Side-chain swaps in an antibody Fv directed at a 4Fe-4S Mo/W bis-MGD-type domain-containing protein

A glutamate projected from a loop at this site, a negative charge among glycines, threonines and aliphatic side chains. It belonged to the target, a 4Fe-4S Mo/W bis-MGD-type domain-containing protein from the Terrabacteria group, and the sequence shown may be just one domain of that protein. The binder was an antibody Fv, made of paired heavy and light variable domains. Every structure described here, and every gain, loss or neutral effect, was a computational estimate rather than a measurement.

Target sequence: MKKFTCIVCPVSCNLSVEEKDGEITVSGNQCKRGLNFGINEYSHPVRILTTTLKTVNGSIRRVPVISTGEVPKDKLKAIVKELYKVSVPCPIKRGDVIVKNINNTGVDIIATRTIS

Starting Fv: VH: QVQLQESGPGLVKPSETLSLTCTVSGFSVSDYWWHWVRQAPGKGLEWLGVIILLGIPFYNTPFTSRLTISVDTSKNQFSLKLSSVTAADTAVYYCARGLGSAMDHWGQGTLVTVSS VL: EIVLTQSPDFQSVTPKEKVTITCRASQSVYGYLHWYQQKPDQSPKLLIKHVSTLMSGIPSRFSGSGSGTDFTLTINSLEAEDAATYYCQQSSGILRTFGQGTKLEIK

Modelled complex:
């Protein structure tokens, strides 16, 4: 299962994307554009990881995050499992490193939004 | 084929704002990461910053107080503004396309001279 | 800031000979090291991404190697058209940096 923050939706929906038996399902979207965004991100070779992480004491319950570089497709599942264990203390600023060198890839996970 | 073209004034007075636009053809600005890089005469390449996800900029540390990178999806353009310029800001300015790692397409560059 | 230091700064080379350019990072950049060629009065051109992946259209005489902090660009049989300045660039974090450049000239 992959999670994305929808960049085309004003609400910044937290998307969950799952492939089962060749079918792609998207959840967490609040609009049609979020659904299409989730399908497109999953269906193409994933090089940049985007998702949301749980916040602690934040004004918003989840913070959108992005990888600083391309992630090998064969490591994606392990990286997502590691990220789901993370809770992000707030406040956090856009660009702050949340996870450094995730899964020994040399890629950092950073916040894309300031959450007070 | 992706083409990038820098445009803007070639001469800027000290203390004023340098403003450049990169026009993108062949791909949507929404699909990639967009960088600005400059090169002072006879010197090496200096990375200025990037804008990702249609509005999330990251700036090289020396420029955080003076640099603004923005995107205009309706014109398929992204822009650079550098305030309070001095002669040290005289350089060829390049726009470039990337996806998280390397910059695989570059504009031809435009010389901006900062002089009275 | 991750500093990339290239060696040499300048090299005068004979056609058909092997040329090596090194790039050393102040901290590990893992496999996020890329090489560019810039000919006089031209934009930089991406040659190699992720240490060793040759970009489409780049002659096979170019190769890259290394890991962590130490990287090498190799031109196995130099052609006259390879006279240019070469830059390494890292993308390990969100802030990119370039090496200072290595200028190759033909003897």

The prefixes H: and L: mark the binder's heavy and light chains, and residues without a prefix belong to the target. Numbering is sequential along each chain and follows no antibody convention. Each candidate carried one swap and was compared with the template, the best design up to that point.

In the starting model, the heavy chain's complementarity-determining regions (CDRs) laid mostly nonpolar side chains against target residues including Ile48, Ile66, Arg94 and Ile110, while H:Ser101 hydrogen-bonded to the loop glutamate, Glu70. The light chain made many of the polar contacts, around Thr68 and Glu70 and along the loop from Asn101 to Val107.

1. H:Pro57→Tyr, in CDR-H2, was predicted to be neutral. The proline had rested against Arg94, whereas the tyrosine only grazed it. Neither that packing nor the backbone restraint of a proline ring appeared essential, and the starting design remained the template.

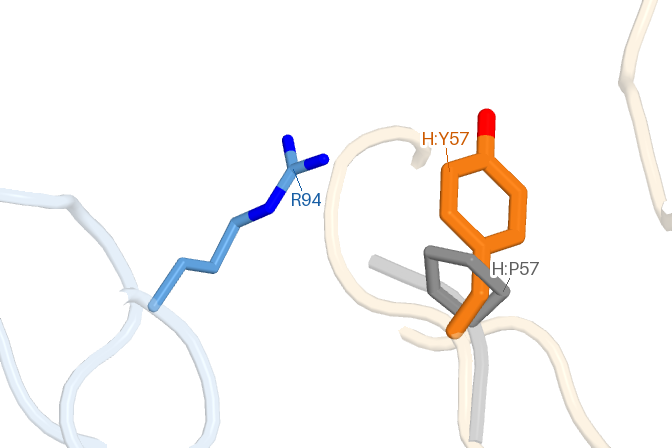
H:Pro57→Tyr beside target Arg94, with the old binder laid onto the new pose, the old side chain gray, the new one orange and the target residue blue. Throughout, dashed lines are the polar contacts of just the one model drawn; the text goes by what most predictions agree on, which may be fewer bonds.

2. L:Tyr32→Gln, in CDR-L1, gave a large predicted gain. The tyrosine had hydrogen-bonded to the backbone of Glu70 and Thr105 and lain against Gly106 and Val107. Glutamine kept the Thr105 bond and the Gly106 contact but added nothing new, so the contacts alone did not explain the result. Possibly a slim, flexible amide fitted against these backbone groups more easily than a rigid phenol ring. This candidate became the template.

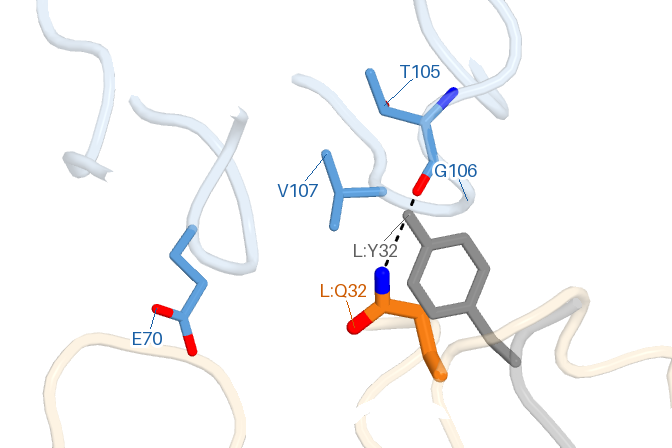
L:Tyr32→Gln with target Glu70, Thr105, Gly106 and Val107.

3. L:Tyr30→Phe, also in CDR-L1, ranked level with the new template and was not kept. Both rings lay against Asn101 and Gly106. The tyrosine's initial hydrogen bond to Asn101 was absent from this template's model, which may be why removing the hydroxyl mattered so little.

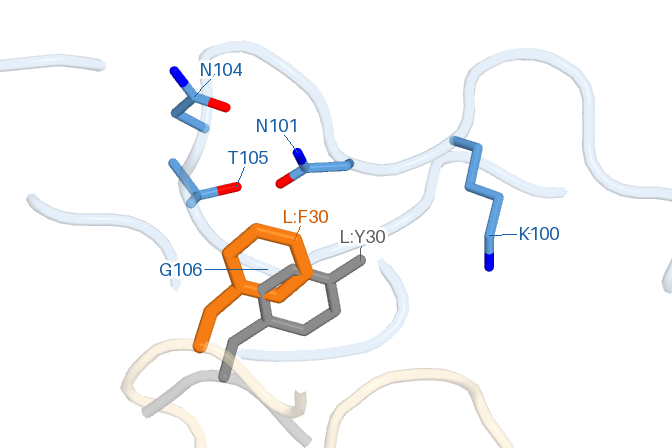
L:Tyr30→Phe near target Lys100, Asn101, Asn104, Thr105 and Gly106.

4. H:Ser101→Arg, in CDR-H3, ranked far worse. Serine had hydrogen-bonded to both the backbone and the side chain of Glu70. Arginine instead leaned on the glutamate and formed a salt bridge with it, while the pose shifted and H:Leu99 gained contact with Ile48. The charges were complementary, but the long side chain probably needed more room than this position offered. The template kept its serine.

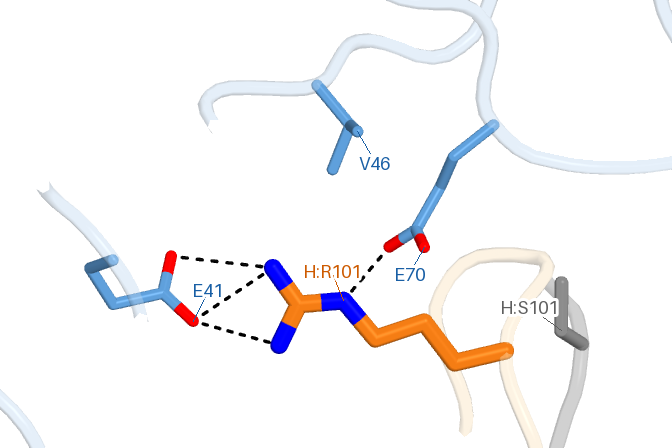
H:Ser101→Arg with target Glu41, Val46 and Glu70, the old binder superimposed on the new pose.

5. With H:Gly100→Leu, at the neighbouring CDR-H3 position, predicted affinity was lower. The glycine had made only glancing contact with Ile48, Thr68, Gly69 and Glu70, and leucine pressed against Val46 and Glu70. Added contact therefore did not mean a better fit. The leucine may have crowded a charged group with hydrocarbon, or the loop may have needed glycine's backbone freedom. The swap was discarded.

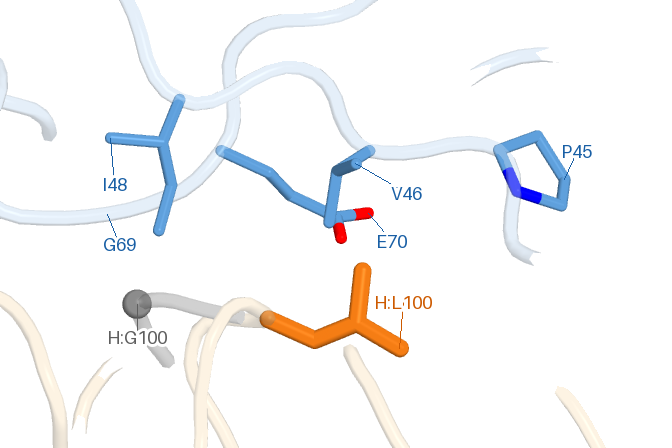
H:Gly100→Leu among target Pro45, Val46, Ile48, Gly69 and Glu70.

6. L:Tyr30→Ser left the ranking essentially unchanged. Where the ring had covered Asn101 and Gly106, serine scarcely reached those residues or Thr105. Together with the phenylalanine candidate, this suggested that aromatic packing here contributed little on balance. Tyrosine stayed in the template.

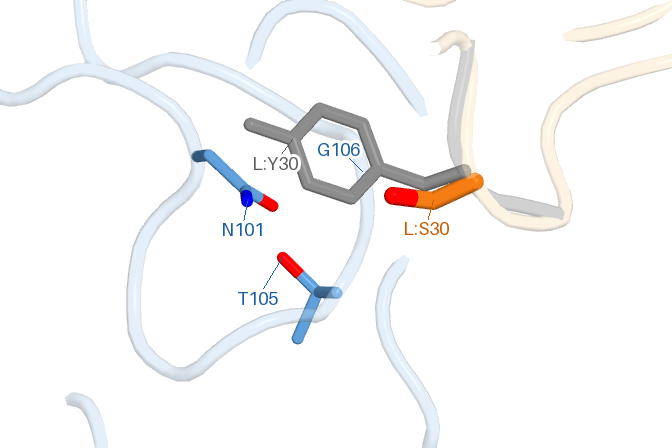
L:Tyr30→Ser with target Asn101, Thr105 and Gly106, the old binder overlaid on the new pose.

7. H:Phe58→Glu, in CDR-H2, produced neither a predicted gain nor a loss. Phenylalanine had packed against Arg94 and Ile110, but glutamate merely brushed Gly95 and Ile110 and formed no salt bridge with the arginine. The pose moved: H:Ile52 left Ile66, L:Tyr30 met Asn104, and the backbone of L:Gly93 hydrogen-bonded to Thr68. The new contacts may have offset the lost ones. The swap was not carried forward.

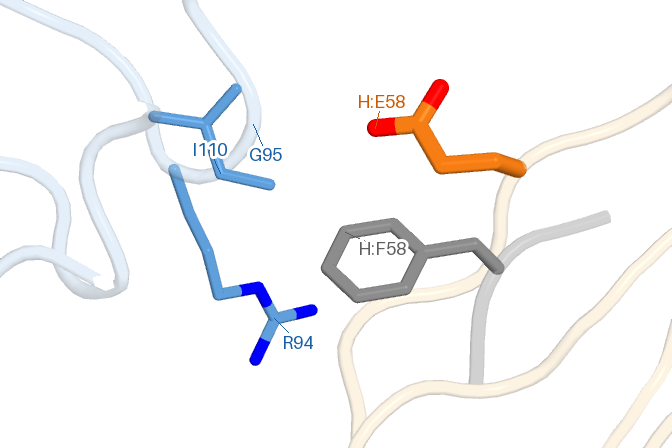
H:Phe58→Glu beside target Arg94, Gly95 and Ile110.

8. H:Gly55→Asp, in the same loop, was predicted to be beneficial. Glycine had made no lasting contact with the target, whereas aspartate formed a salt bridge with Arg94. Elsewhere, H:Leu53 gained contact with Thr112, L:Tyr30 reached Asn104 and L:Gln32 hydrogen-bonded to the Glu70 backbone, although H:Ile52 parted from Ile66. The likeliest source of the gain was the carboxylate, which gave a charged partner to an arginine that the binder had met with nonpolar side chains. This candidate, which also carried L:Gln32, became the template.

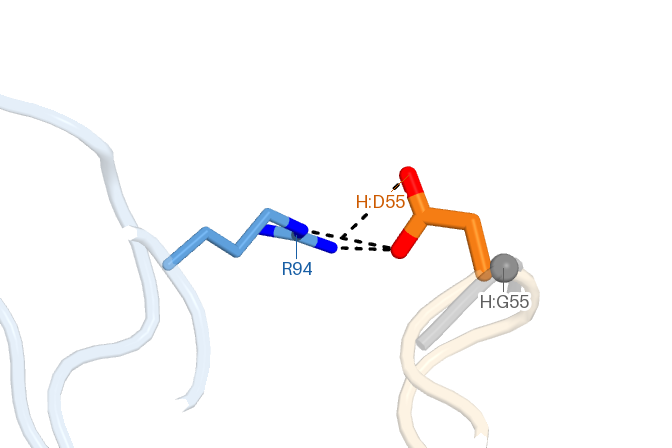
H:Gly55→Asp and target Arg94, with the old binder laid onto the new pose.

9. H:Leu54→Gly, next to the new aspartate, ranked lower and was dropped. Neither residue touched the target consistently, so direct contacts offered no explanation. In the light chain, L:Gln32 gained contact with Val107, and the L:Gly93 backbone lost its hydrogen bond to Thr68. One possibility was that glycine loosened CDR-H2, since a residue can help shape a binding loop without touching the target.

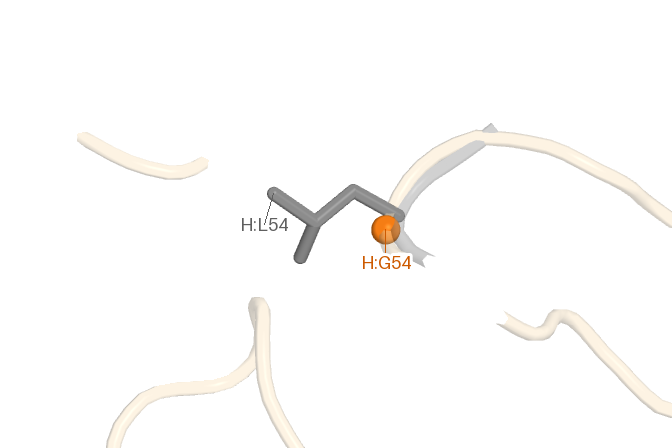
H:Leu54→Gly, with the old binder superimposed on the new pose and no target residue near enough to be drawn.

10. For L:Ser91→Asn, in CDR-L3, predicted affinity was about the same. Serine had only skimmed Gly106, and asparagine was similarly marginal against Thr68, Gly69 and Gly106. A hydrogen bond from the H:Leu53 backbone to Arg94 appeared, as did contact between L:Gln32 and Val107, without moving the ranking. The amide apparently found no firm partner, and the template was unchanged.

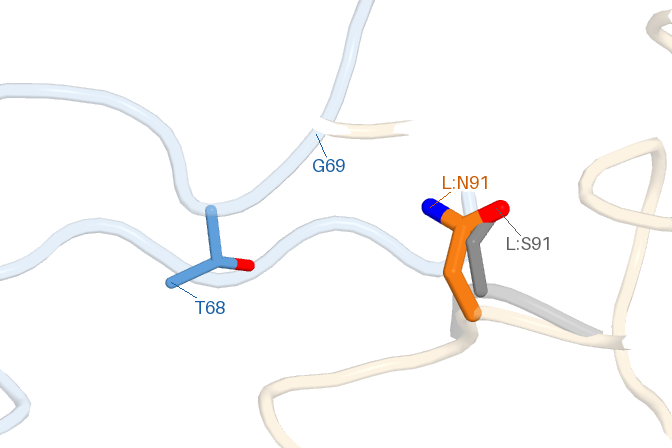
L:Ser91→Asn near target Thr68 and Gly69, the old binder overlaid on the new pose.

11. H:Leu99→Tyr, in CDR-H3, was predicted to be neutral. Leucine and tyrosine each rested on Ile48, which seemed to accept an aliphatic or an aromatic neighbour equally well. The larger ring acquired no additional partner, and leucine was retained.

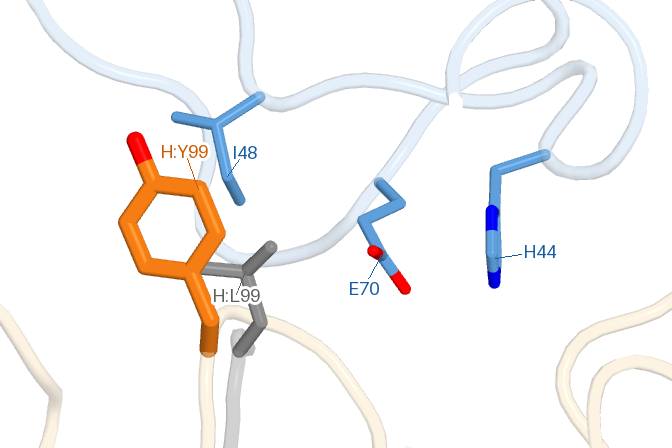
H:Leu99→Tyr with target His44, Ile48 and Glu70.

12. H:Trp33→Phe, in CDR-H1, ranked alongside the template. Phenylalanine preserved the tryptophan's packing against Ile48 and Thr68, and the H:Leu53 backbone again picked up a hydrogen bond to Arg94. A single ring appeared sufficient to cover this patch, but it offered no advantage and was not adopted.

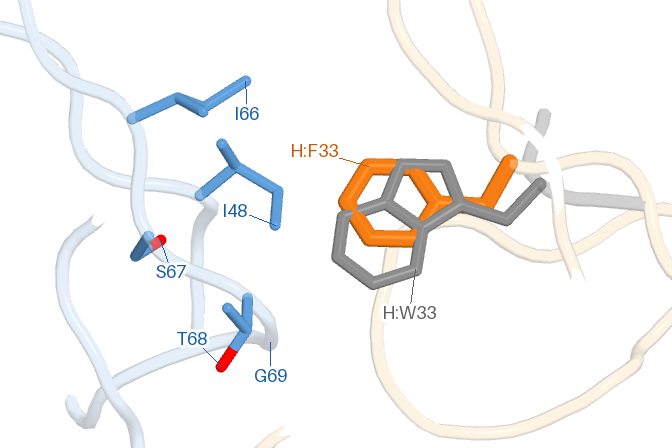
H:Trp33→Phe beside target Ile48, Ile66, Ser67, Thr68 and Gly69.

13. L:Ile94→Gln, in CDR-L3, made no appreciable difference to predicted affinity. Both side chains lay against Thr68. Threonine presents a methyl group as well as a hydroxyl, which may explain why it tolerated either a nonpolar or a polar neighbour. The template kept isoleucine.

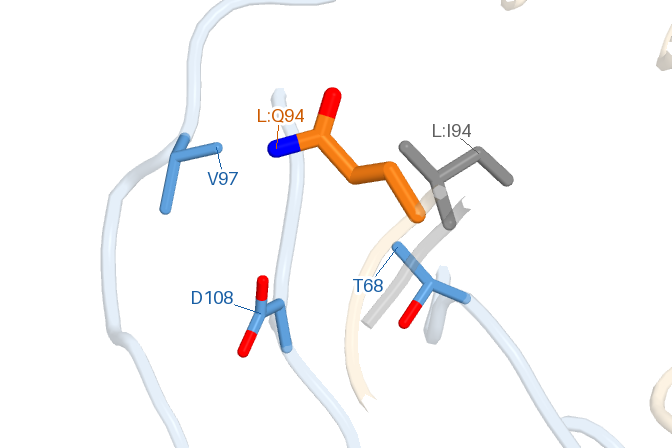
L:Ile94→Gln with target Thr68, Val97 and Asp108.

14. H:Ser101→Leu brought a predicted loss. In this template, serine sat against Glu70 and hydrogen-bonded to its backbone, whereas leucine held no stable contact with the target. A new bond between the H:Leu53 backbone and Arg94 did not make up the difference. As with arginine, a larger side chain seemed unable to occupy the serine's place, and the candidate was set aside.

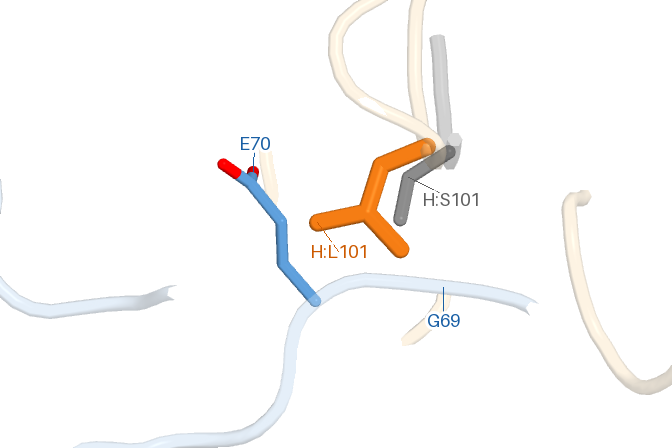
H:Ser101→Leu near target Gly69 and Glu70.

15. H:Asp55→Ala was predicted to be deleterious. The salt bridge with Arg94 gave way to a faint contact, and the hydrogen bonds from L:Gln32 to the Glu70 backbone and from the L:Gly93 backbone to Thr68 also disappeared. New packing of H:Ile52 against Ile66 and of H:Phe58 against Gly95 did not compensate. Both glycine and alanine had now ranked below aspartate, supporting the inference that the benefit came from the carboxylate and not simply from replacing glycine. Aspartate was retained.

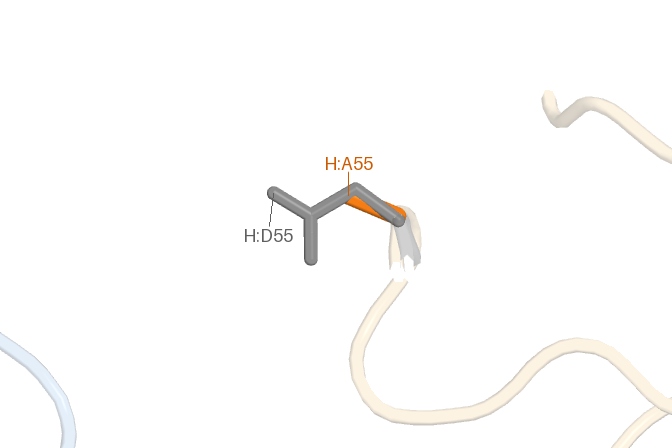
H:Asp55→Ala, with the old binder laid onto the new pose and no target residue close enough to be shown.

16. H:Ser101→Ala ranked about the same as the template. Alanine gave up the hydrogen bond to the Glu70 backbone and only lightly touched Gly69 and Glu70, while L:Ile94 moved its contact from Thr68 to Val97. This candidate helped separate size from hydrogen bonding. Because the hydroxyl could go at no evident cost, the losses with leucine and arginine were more plausibly due to bulk. Serine remained in place.

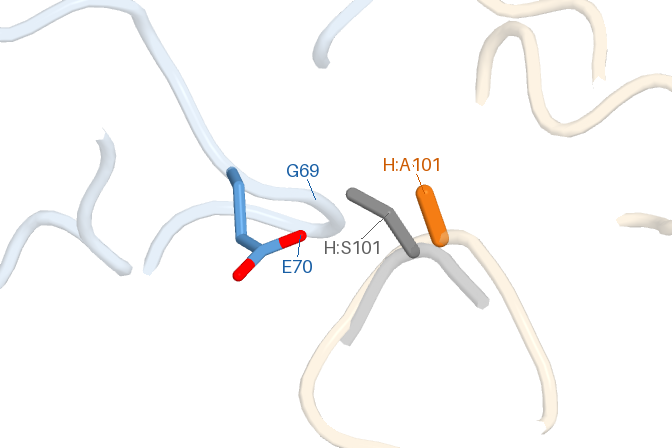
H:Ser101→Ala beside target Gly69 and Glu70.

17. H:Ser101→Arg, now made in the template containing H:Asp55, again gave a large predicted loss. Arginine kept contact with Glu70 and exchanged the serine's hydrogen bond to its backbone for a salt bridge, but the framework residue L:Lys49 lost its own salt bridge to that glutamate. One ion pair had thus replaced another, probably with the added cost of accommodating a long side chain. The swap was rejected.

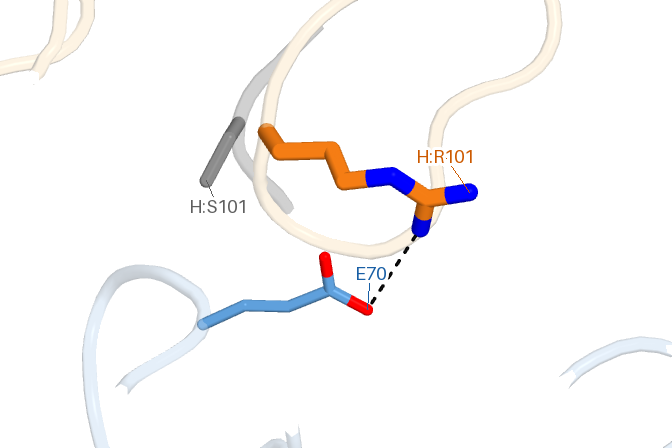
H:Ser101→Arg and target Glu70, the old binder superimposed on the new pose.

18. H:Ile56→Leu, in CDR-H2, ranked higher. Isoleucine had lain against Arg94, and leucine kept that contact while extending it to Gly95, which H:Phe58 now also reached. The two side chains are isomers, so shape was the likely cause. Moving the branch point one carbon away from the backbone may have let the binder settle more closely over the target glycine. This candidate became the template.

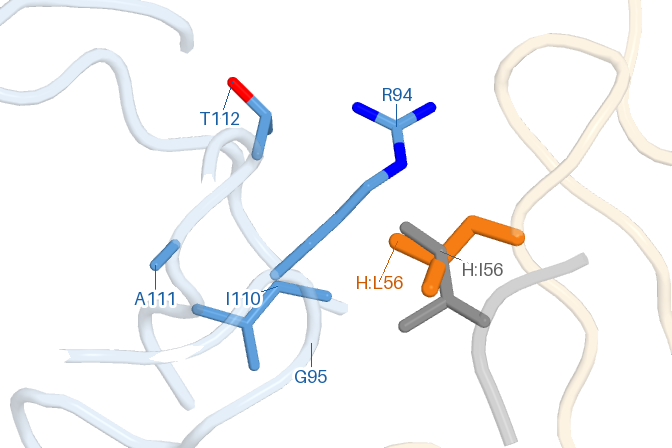
H:Ile56→Leu among target Arg94, Gly95, Ile110, Ala111 and Thr112.

The best design overall was candidate 18, which combined L:Tyr32→Gln, H:Gly55→Asp and H:Ile56→Leu. It ranked far better than the starting Fv, and its interface was predicted with confidence.

Final Fv: VH: QVQLQESGPGLVKPSETLSLTCTVSGFSVSDYWWHWVRQAPGKGLEWLGVIILLDLPFYNTPFTSRLTISVDTSKNQFSLKLSSVTAADTAVYYCARGLGSAMDHWGQGTLVTVSS VL: EIVLTQSPDFQSVTPKEKVTITCRASQSVYGQLHWYQQKPDQSPKLLIKHVSTLMSGIPSRFSGSGSGTDFTLTINSLEAEDAATYYCQQSSGILRTFGQGTKLEIK

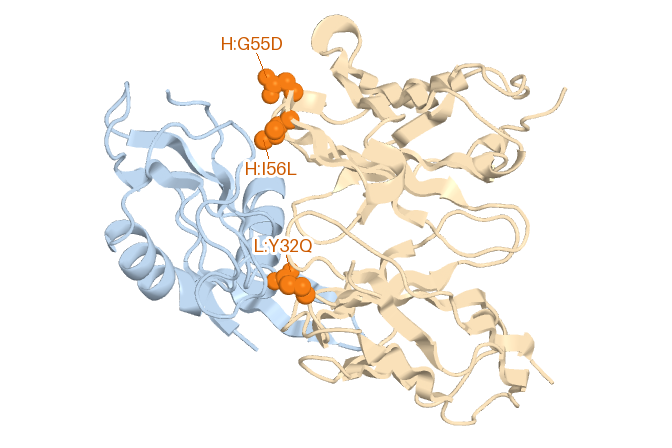
The whole final complex, with the target pale blue, the binder pale orange and the side chains that differ from the start shown as orange spheres.

Around the target's Arg94 and Gly95, the predictions favored a CDR-H2 that combined charge pairing with nonpolar packing. H:Asp55 supplied the salt bridge, H:Leu56 was preferred to isoleucine, and H:Leu53 and H:Phe58 extended the modelled contact onto the strand residues Ile66 and Ile110. Placement of the acid mattered, since glutamate at H:58 brought no gain.

Along the loops bearing Thr68, Glu70, Thr105 and Gly106, the models favored hydrogen bonding to the target backbone. Glutamine in place of tyrosine at L:32 gave the largest predicted gain of the series. L:Ser92, L:Gly93 and L:Arg96 also bonded to these loops, and L:Lys49 paired with Glu70, although none of those positions was tested by a swap. Nearby, either tryptophan or phenylalanine at H:33 covered Ile48 and Thr68. Positions H:57, H:99, L:30, L:91 and L:94 likewise tolerated the alternatives tried, without improvement.

Close to Glu70, the predictions favored small residues: glycine at H:100 and serine or alanine at H:101. They disfavored bulk at either position, most strongly arginine at H:101 despite its salt bridge, and they also weighed against removing the carboxylate at H:55 or replacing H:Leu54 with glycine.